# Fitting a minibinder to a Pasteurellaceae nuclease domain

This site poses a problem of mixed chemistry. Exposed isoleucines offer nonpolar surface, but among them lie an aspartate, lysines and several amides, all costly to strip of water without supplying a partner. The target is a Phage-Barnase-EndoU-ColicinE5/D-RelE like nuclease 4 domain-containing protein from Pasteurellaceae, and the binder has 63 residues. All structures and outcomes here are computed, and none is an experimental measurement.

Target sequence: MTEKERLKKYINDIENAAFFFETHFINKEVVYSTDDENISIIFKRSNFMHLCGVKYDDGAREFFYAAINNRLDINKIKTKSDGTTFLKLSLLKSINFLLSSEITLTNNAIYLNIAFDKALKTKKQVFALTLIDNNRSFIPQSLLNLKNINNFPNGKVIKSIKSVHLQSRTEIIYL

Starting binder: ESPKEIFRRMSREEQKRAAKALVREIQEAQGAGDPEAAERARERFRALALVWLDNEESVDSLF

Folding the sequences together gives this model.
Amino acid sequence: MTEKERLKKYINDIENAAFFFETHFINKEVVYSTDDENISIIFKRSNFMHLCGVKYDDGAREFFYAAINNRLDINKIKTKSDGTTFLKLSLLKSINFLLSSEITLTNNAIYLNIAFDKALKTKKQVFALTLIDNNRSFIPQSLLNLKNINNFPNGKVIKSIKSVHLQSRTEIIYL
Amino acid sequence: ESPKEIFRRMSREEQKRAAKALVREIQEAQGAGDPEAAERARERFRALALVWLDNEESVDSLF
């Protein structure tokens, strides 16, 4: 199977995941709460391409817009040569775990040569979304596949998940 | 001069080397039981990571 044939199998997953982030994260402060802390995540449209482990000829913002409008050009998508892109793409089917009781909140760690301040880690060994502290909010850094890794610890239990729309202040409760 | 300004002037290859060195520094400080040295190195890594995110890059792309 060629790399382009393999990539084609993930296009719908990329588009569905982009729609998930547009619906629930874009223009929102998403707040995860444990017993003793709250963290806020600010997700920009330009963050999505990096979580997919790809580059796009037209850039990160256009990658997201093309995805939510079902107009991704597969010929403009560049993957990593060692197959690490497909490890990240395989996680997109499970991205809705981010808004569920499956998520735990970890403290700072180093994993796969990535230092991070927090992570949203699934209780099952599926994925971790690493986060960088940016003063009053956290920014998504990397989506890590935990399939072949058994030493990424679970974090604190999440007690609530809500979003607050940055303009209207409308709240949605997910957990 | 702030750590972010220093990192912004580095070439991409210099940034990759700095990132790898900072990860080792954090790990060595943790192994030595020196949490203050580990936090100083983490703060520098965070600054580099924020420079990468401002440039629409991820840490993954630098390894």

The binder's second helix lies against the target's Ile110, its third crosses the strands bearing Ala115, Asp117 and Ile132, and its C-terminal loop reaches His50, Lys88 and Ser142. Each mutant is made from, and compared with, the baseline, meaning the best design so far. Replacements are always in the binder, and the residues they contact belong to the target.

## L50N and S58I

Leu50, in helix 3, rests against the target's Ile132 and Asn134, and Ser58, in the loop, against His50. Modeling L50N with S58I appears to impair binding severely. No reliable pose emerges. An amide is probably a poor cover for Ile132, though the bulkier Ile58 could also be responsible.

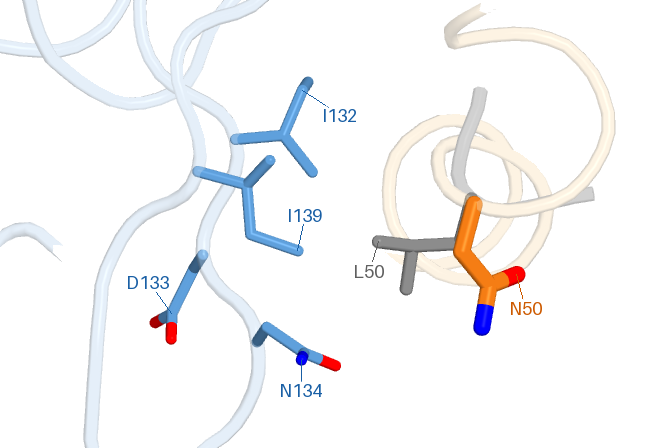
L50N laid onto the earlier pose, with the old side chain gray, the new one orange, and target residues Ile132, Asp133, Asn134 and Ile139 blue. These views use one predicted model apiece and draw its polar contacts as dashes; some don't hold up in repeat predictions, and the text doesn't count them.

## F45L and V59G

Phe45, in helix 3, covers the target's Ala115, while the loop's Val59 touches Ile114 and Gln141. Weaker binding is computed for F45L with V59G. Leu45 still reaches Ala115 and Gly59 makes a backbone hydrogen bond with the target's Val54, but the binder shifts and its Arg42 leaves Asn108. Both replacements remove nonpolar surface, which may loosen the fit.

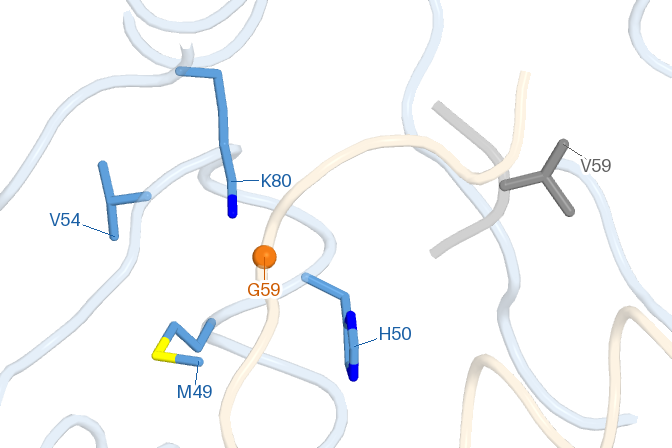
V59G, with the old binder laid onto the new pose, near the target's Met49, His50, Val54 and Lys80.

## R42Q and E57R

Arg42, in helix 3, hydrogen-bonds to the target's Asn108; the loop's Glu57 only grazes His50 and Lys55. With R42Q and E57R, predicted affinity is lower than the baseline's. Gln42 bonds instead to Asp117 and the Phe116 backbone, and Arg57 merely brushes His50. Losing the Asn108 bond or bringing positive charge near Lys55 could outweigh the new bonds.

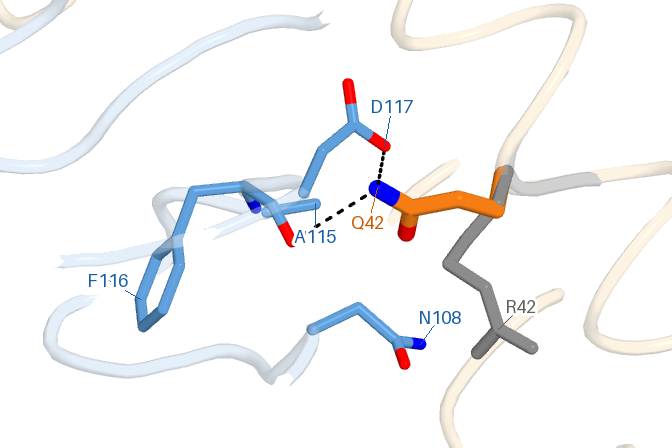
R42Q beside the target's Asn108, Ala115, Phe116 and Asp117.

## L50M and E57N

Leu50 covers the target's Ile132 and Asn134, and Glu57 lies at the edge of His50 and Lys55. Modeled binding after L50M and E57N is worse than the baseline's, and the pose is uncertain. Methionine stays nonpolar, so leucine's branched shape may matter, but so may the lost charge at 57.

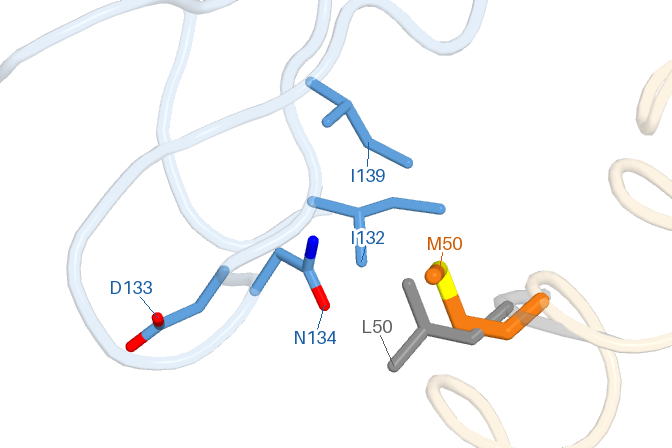
L50M beside the target's Ile132, Asp133, Asn134 and Ile139.

## R46E, E56A and V59N

Arg46, in helix 3, forms a salt bridge with the target's Asp117 and lies against Ile132 and Asp133. In the loop, Glu56 touches Ser46 and Ala60 and has a backbone hydrogen bond with His50, while Val59 meets Ile114 and Gln141. With R46E, E56A and V59N, expected affinity falls sharply, leaving no dependable pose. A carboxylate facing two aspartates is the obvious suspect, although the loop replacements may contribute.

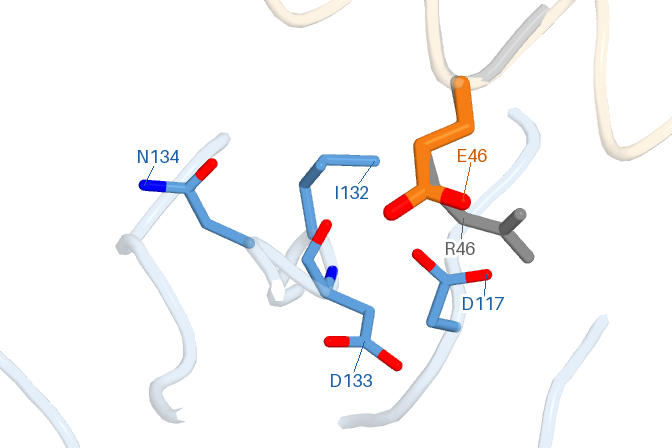
R46E laid onto the earlier pose, by the target's Asp117, Ile132, Asp133 and Asn134.

## R46H

Here Arg46, the partner of the target's Asp117, changes alone. In the model, R46H appears to impair binding greatly, and the binder cannot be placed with confidence. Histidine is shorter and mostly neutral, so it probably loses the salt bridge, and its polar ring may fit poorly against Ile132.

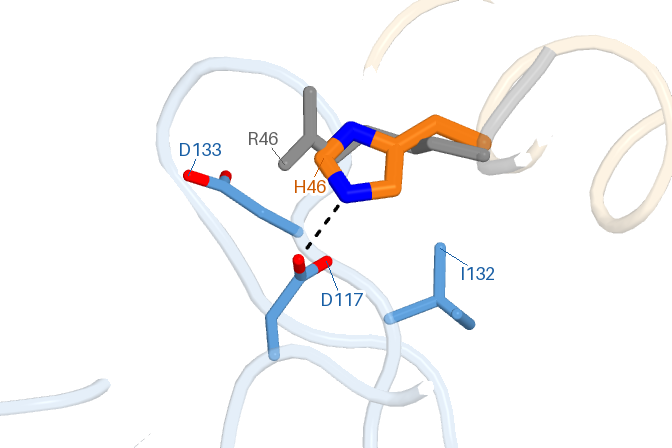
R46H beside the target's Asp117, Ile132 and Asp133.

## F45M and E56R

Phe45 sits on the target's Ala115, and Glu56 against Ser46, His50 and Ala60. The computation gives weaker binding for F45M with E56R, without a trustworthy pose. Methionine lacks the ring's broad, rigid face, and Arg56 may be repelled by the target's nearby Arg61. The effects cannot be separated.

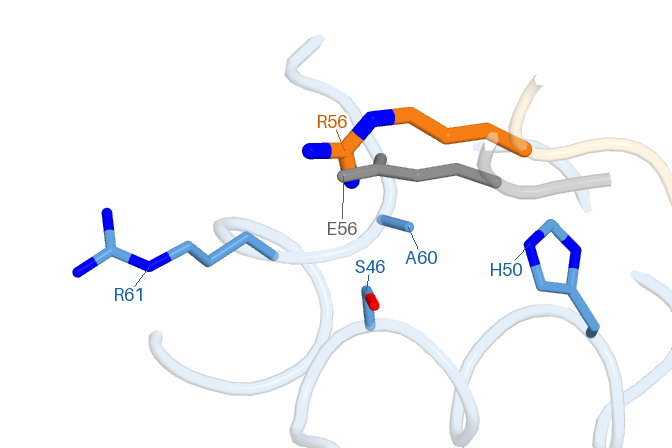
E56R among the target's Ser46, His50, Ala60 and Arg61.

## A49S and D60E

Ala49, in helix 3, touches the target's Ile132. The loop's Asp60 pairs with Lys88 and hydrogen-bonds to Ser142. The mutant with A49S and D60E has higher predicted affinity and becomes the baseline. Ser49 keeps Ile132 and adds a hydrogen bond to Gln141, while Glu60 keeps both polar partners and also reaches Ile114. Each plausibly helps by extending an existing set of contacts, though the binder's Val23 and Gln27 lose some packing.

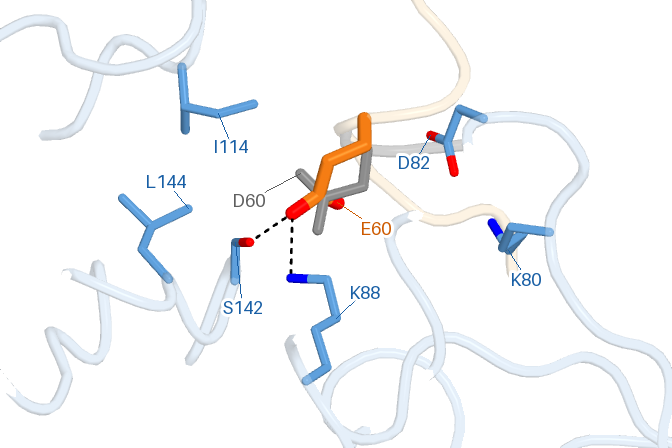
D60E near the target's Lys80, Lys88, Ile114 and Ser142.

## I26L and E56K

Ile26, in helix 2, leans on the target's Ile110, and Glu56 now hydrogen-bonds with His50 and the Ala60 backbone. After I26L and E56K, modeled binding is worse than the baseline's. Leu26 retains Ile110, but the binder's Val23 slips off it. Lys56 touches Ser46 and Ala60 without either hydrogen bond. As with Arg56, positive charge may be unwelcome, though I26L clouds the comparison.

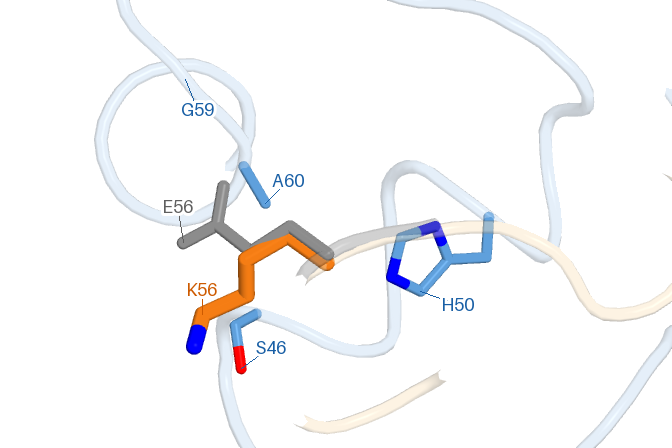
E56K beside the target's Ser46, His50, Gly59 and Ala60.

## L53A

Leu53, in helix 3, only skims the target's His50, Ile139, Pro140 and Gln141 in this baseline. L53A lowers the predicted affinity. Alanine makes no persistent contact, which suggests that several light touches add up to useful burial.

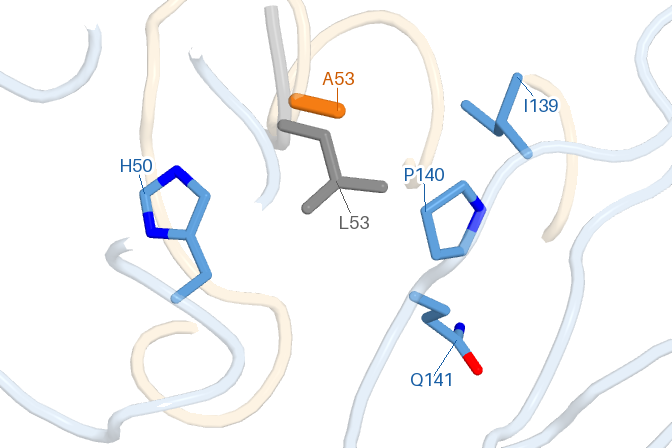
L53A facing the target's His50, Ile139, Pro140 and Gln141.

## V23R and Q27R

In helix 2, Val23 rests on the target's Ile110, and Gln27 just reaches it. Modeled together, V23R and Q27R appear to damage binding badly, and no convincing pose remains. Long, charged side chains are likely a poor match for this nonpolar spot.

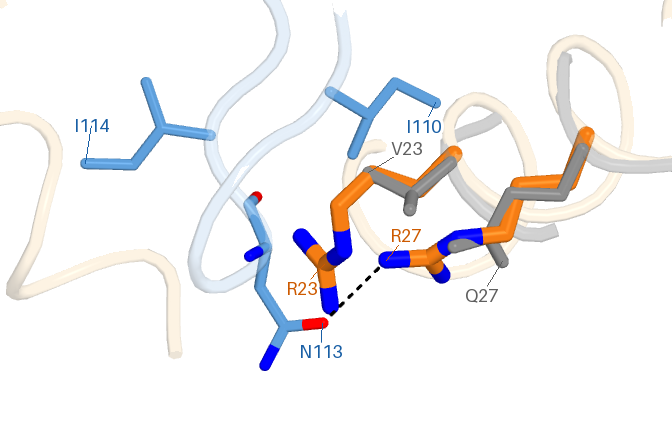
V23R and Q27R near the target's Ile110, Asn113 and Ile114.

## R46I

Arg46 still bridges to the target's Asp117 and lies along Ile132 and Asp133. Tighter binding is computed for R46I, which is carried forward. Ile46 nestles against Phe116, Asp117 and Ile132, while the binder's Arg42 gives up its Asn108 bond and takes over the salt bridge. Isoleucine apparently supplies nonpolar packing that histidine could not, while Asp117 keeps a partner.

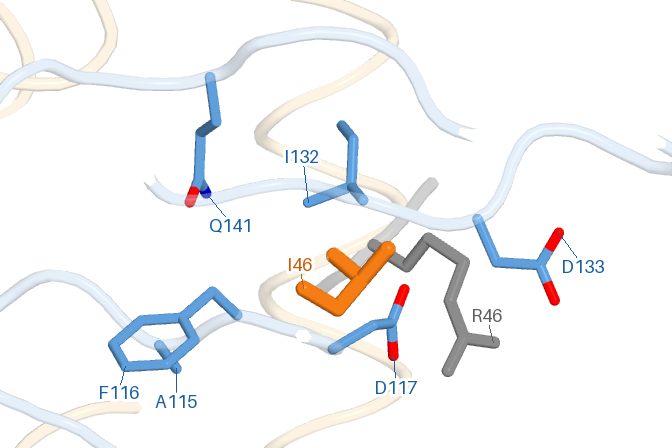
R46I beside the target's Phe116, Asp117, Ile132 and Asp133.

## I6R and Q27E

Neither Ile6, in helix 1, nor Gln27 has a lasting target contact in this baseline. With I6R and Q27E, predicted affinity is higher, and both join the baseline. The new residues make no lasting contact either, so the interface does not explain the gain.

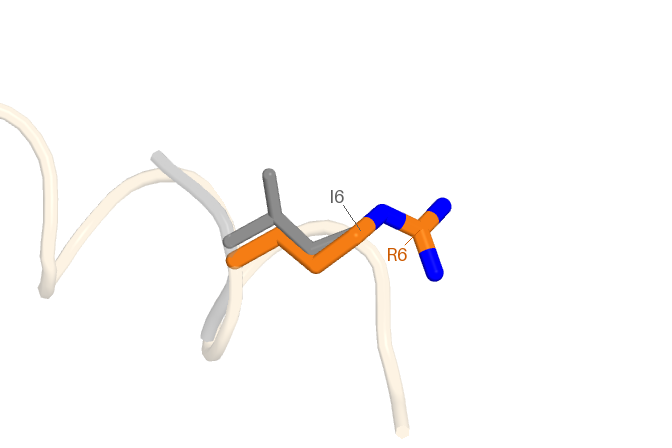
I6R, with no target residue close enough to be drawn.

## V23Y, E57A and E60D

Val23 touches the target's Ile110 and Asn113, and Glu57 now pairs with Lys55. Glu60 engages Lys88, Ile114 and Ser142. Computed binding after V23Y, E57A and E60D is far worse than the baseline's, with no credible pose. Tyrosine may be too bulky, alanine cannot form a salt bridge, and aspartate has less reach. Since Asp60 was accommodated in the starting design, I suspect the other two more.

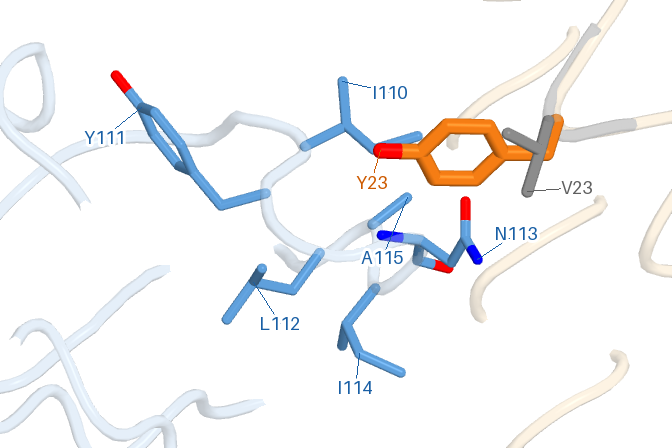
V23Y laid onto the earlier pose, by the target's Ile110, Tyr111, Leu112 and Asn113.

## I46R

Ile46 sits against the target's Phe116, Asp117 and Ile132. Restoring arginine with I46R lowers the expected affinity. Arg46 reclaims the Asp117 salt bridge, and the binder's Arg42 returns to Asn108. This agrees with R46I: with the rest of this baseline fixed, the model prefers isoleucine, perhaps for its packing on Phe116.

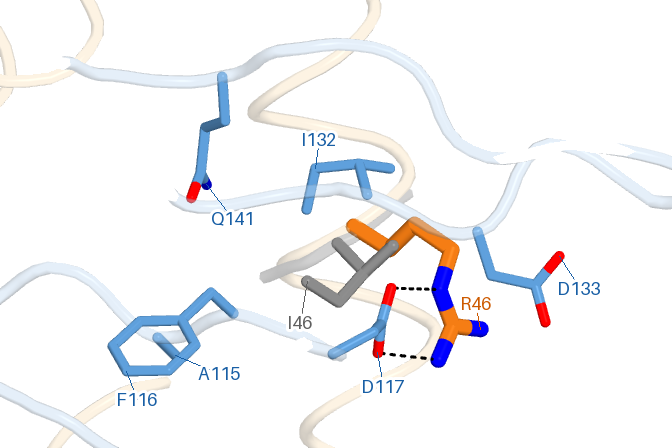
I46R beside the target's Phe116, Asp117, Ile132 and Asp133.

## I46R, S49A and E56G

Ile46 contacts the target's Phe116, Asp117 and Ile132, and Ser49 hydrogen-bonds to Gln141. Glu56 lies against Ser46, His50 and Ala60 and pairs with Arg61. Modeling I46R, S49A and E56G together appears to enhance binding, and this mutant becomes the baseline.

Arg46 bridges to Asp117, Ala49 touches Ile132, and Gly56 makes only glancing contacts. The binder's Leu53 gains His50 and Ile132. Because I46R alone was unfavorable, the gain must involve S49A, E56G or both. Glycine may let the loop settle differently, or alanine may suit Ile132 better when Arg46 is present.

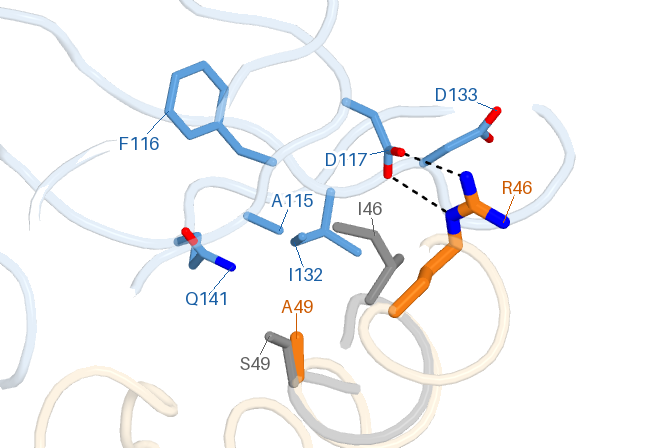
I46R and S49A near the target's Phe116, Asp117, Ile132 and Gln141.

## E60Q and F63A

Glu60 holds the target's Lys88, Ser142 and Ile114, and the terminal Phe63 lies on Asn113. Much weaker binding is computed for E60Q with F63A. Gln60 only brushes Asp82, Ala63 has no stable contact, and the binder's Ser58 loses its bond to the Gln141 backbone. Removing both a charge and an aromatic ring probably unmoors the tail.

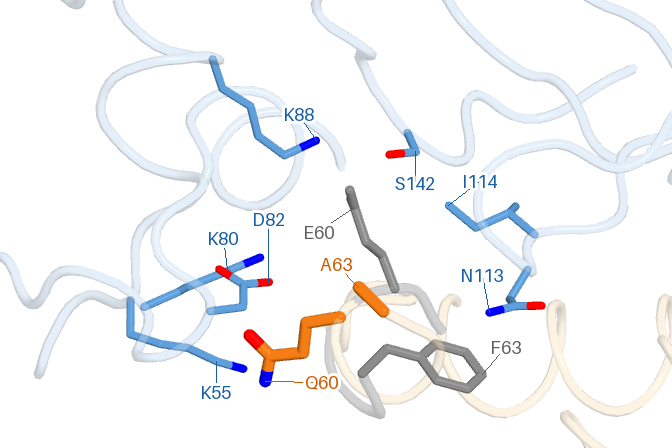
E60Q and F63A near the target's Asp82, Lys88, Asn113, Ile114 and Ser142.

## What this target wants from a binder

The best design comes from the I46R, S49A and E56G mutant. It differs from the start by I6R, Q27E, E56G and D60E, and is predicted to bind far better, with a confidently modeled interface.

Final binder: ESPKERFRRMSREEQKRAAKALVREIEEAQGAGDPEAAERARERFRALALVWLDNGESVESLF

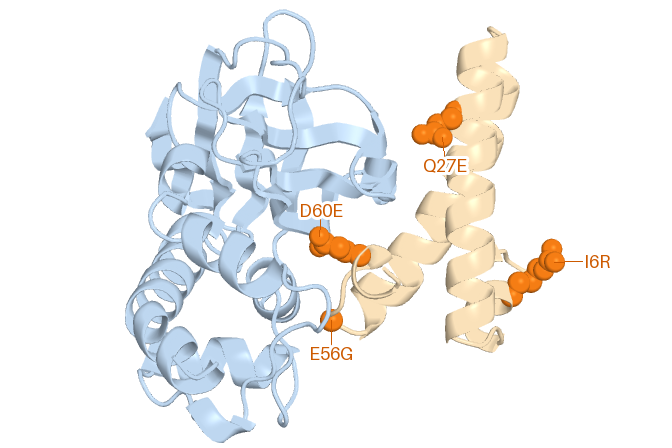
The final complex, with the target pale blue, the binder pale orange, and side chains that differ from the start as orange spheres.

The predictions favor a nonpolar core on the binder: Val23 and Ile26 on the target's Ile110, Phe45 over Ile114 and Ala115, and Ala49, Leu50 and Leu53 around Ile132. The target's Asp117 has an arginine partner in every improved design, either Arg46 or, when position 46 is isoleucine, Arg42. The choice between those arrangements seems to depend on positions 49 and 56.

In the loop, the models favor acidic side chains facing the target's lysines, Glu57 at Lys55 and Glu60 at Lys88, with Phe63 on Asn113. Ser58 and Ser61 add hydrogen bonds to the Gln141 backbone and Lys80, and glycine is accepted at 56.

The clearest things to avoid, each tested alone, are histidine at 46 and alanine at 53. Combined replacements also argue, less directly, against an acid at 46, bulky residues at 23, substitutes for Phe45 or Leu50, positive charge at 56 or 57, and stripping the tail of its charge at 60 and its ring at 63.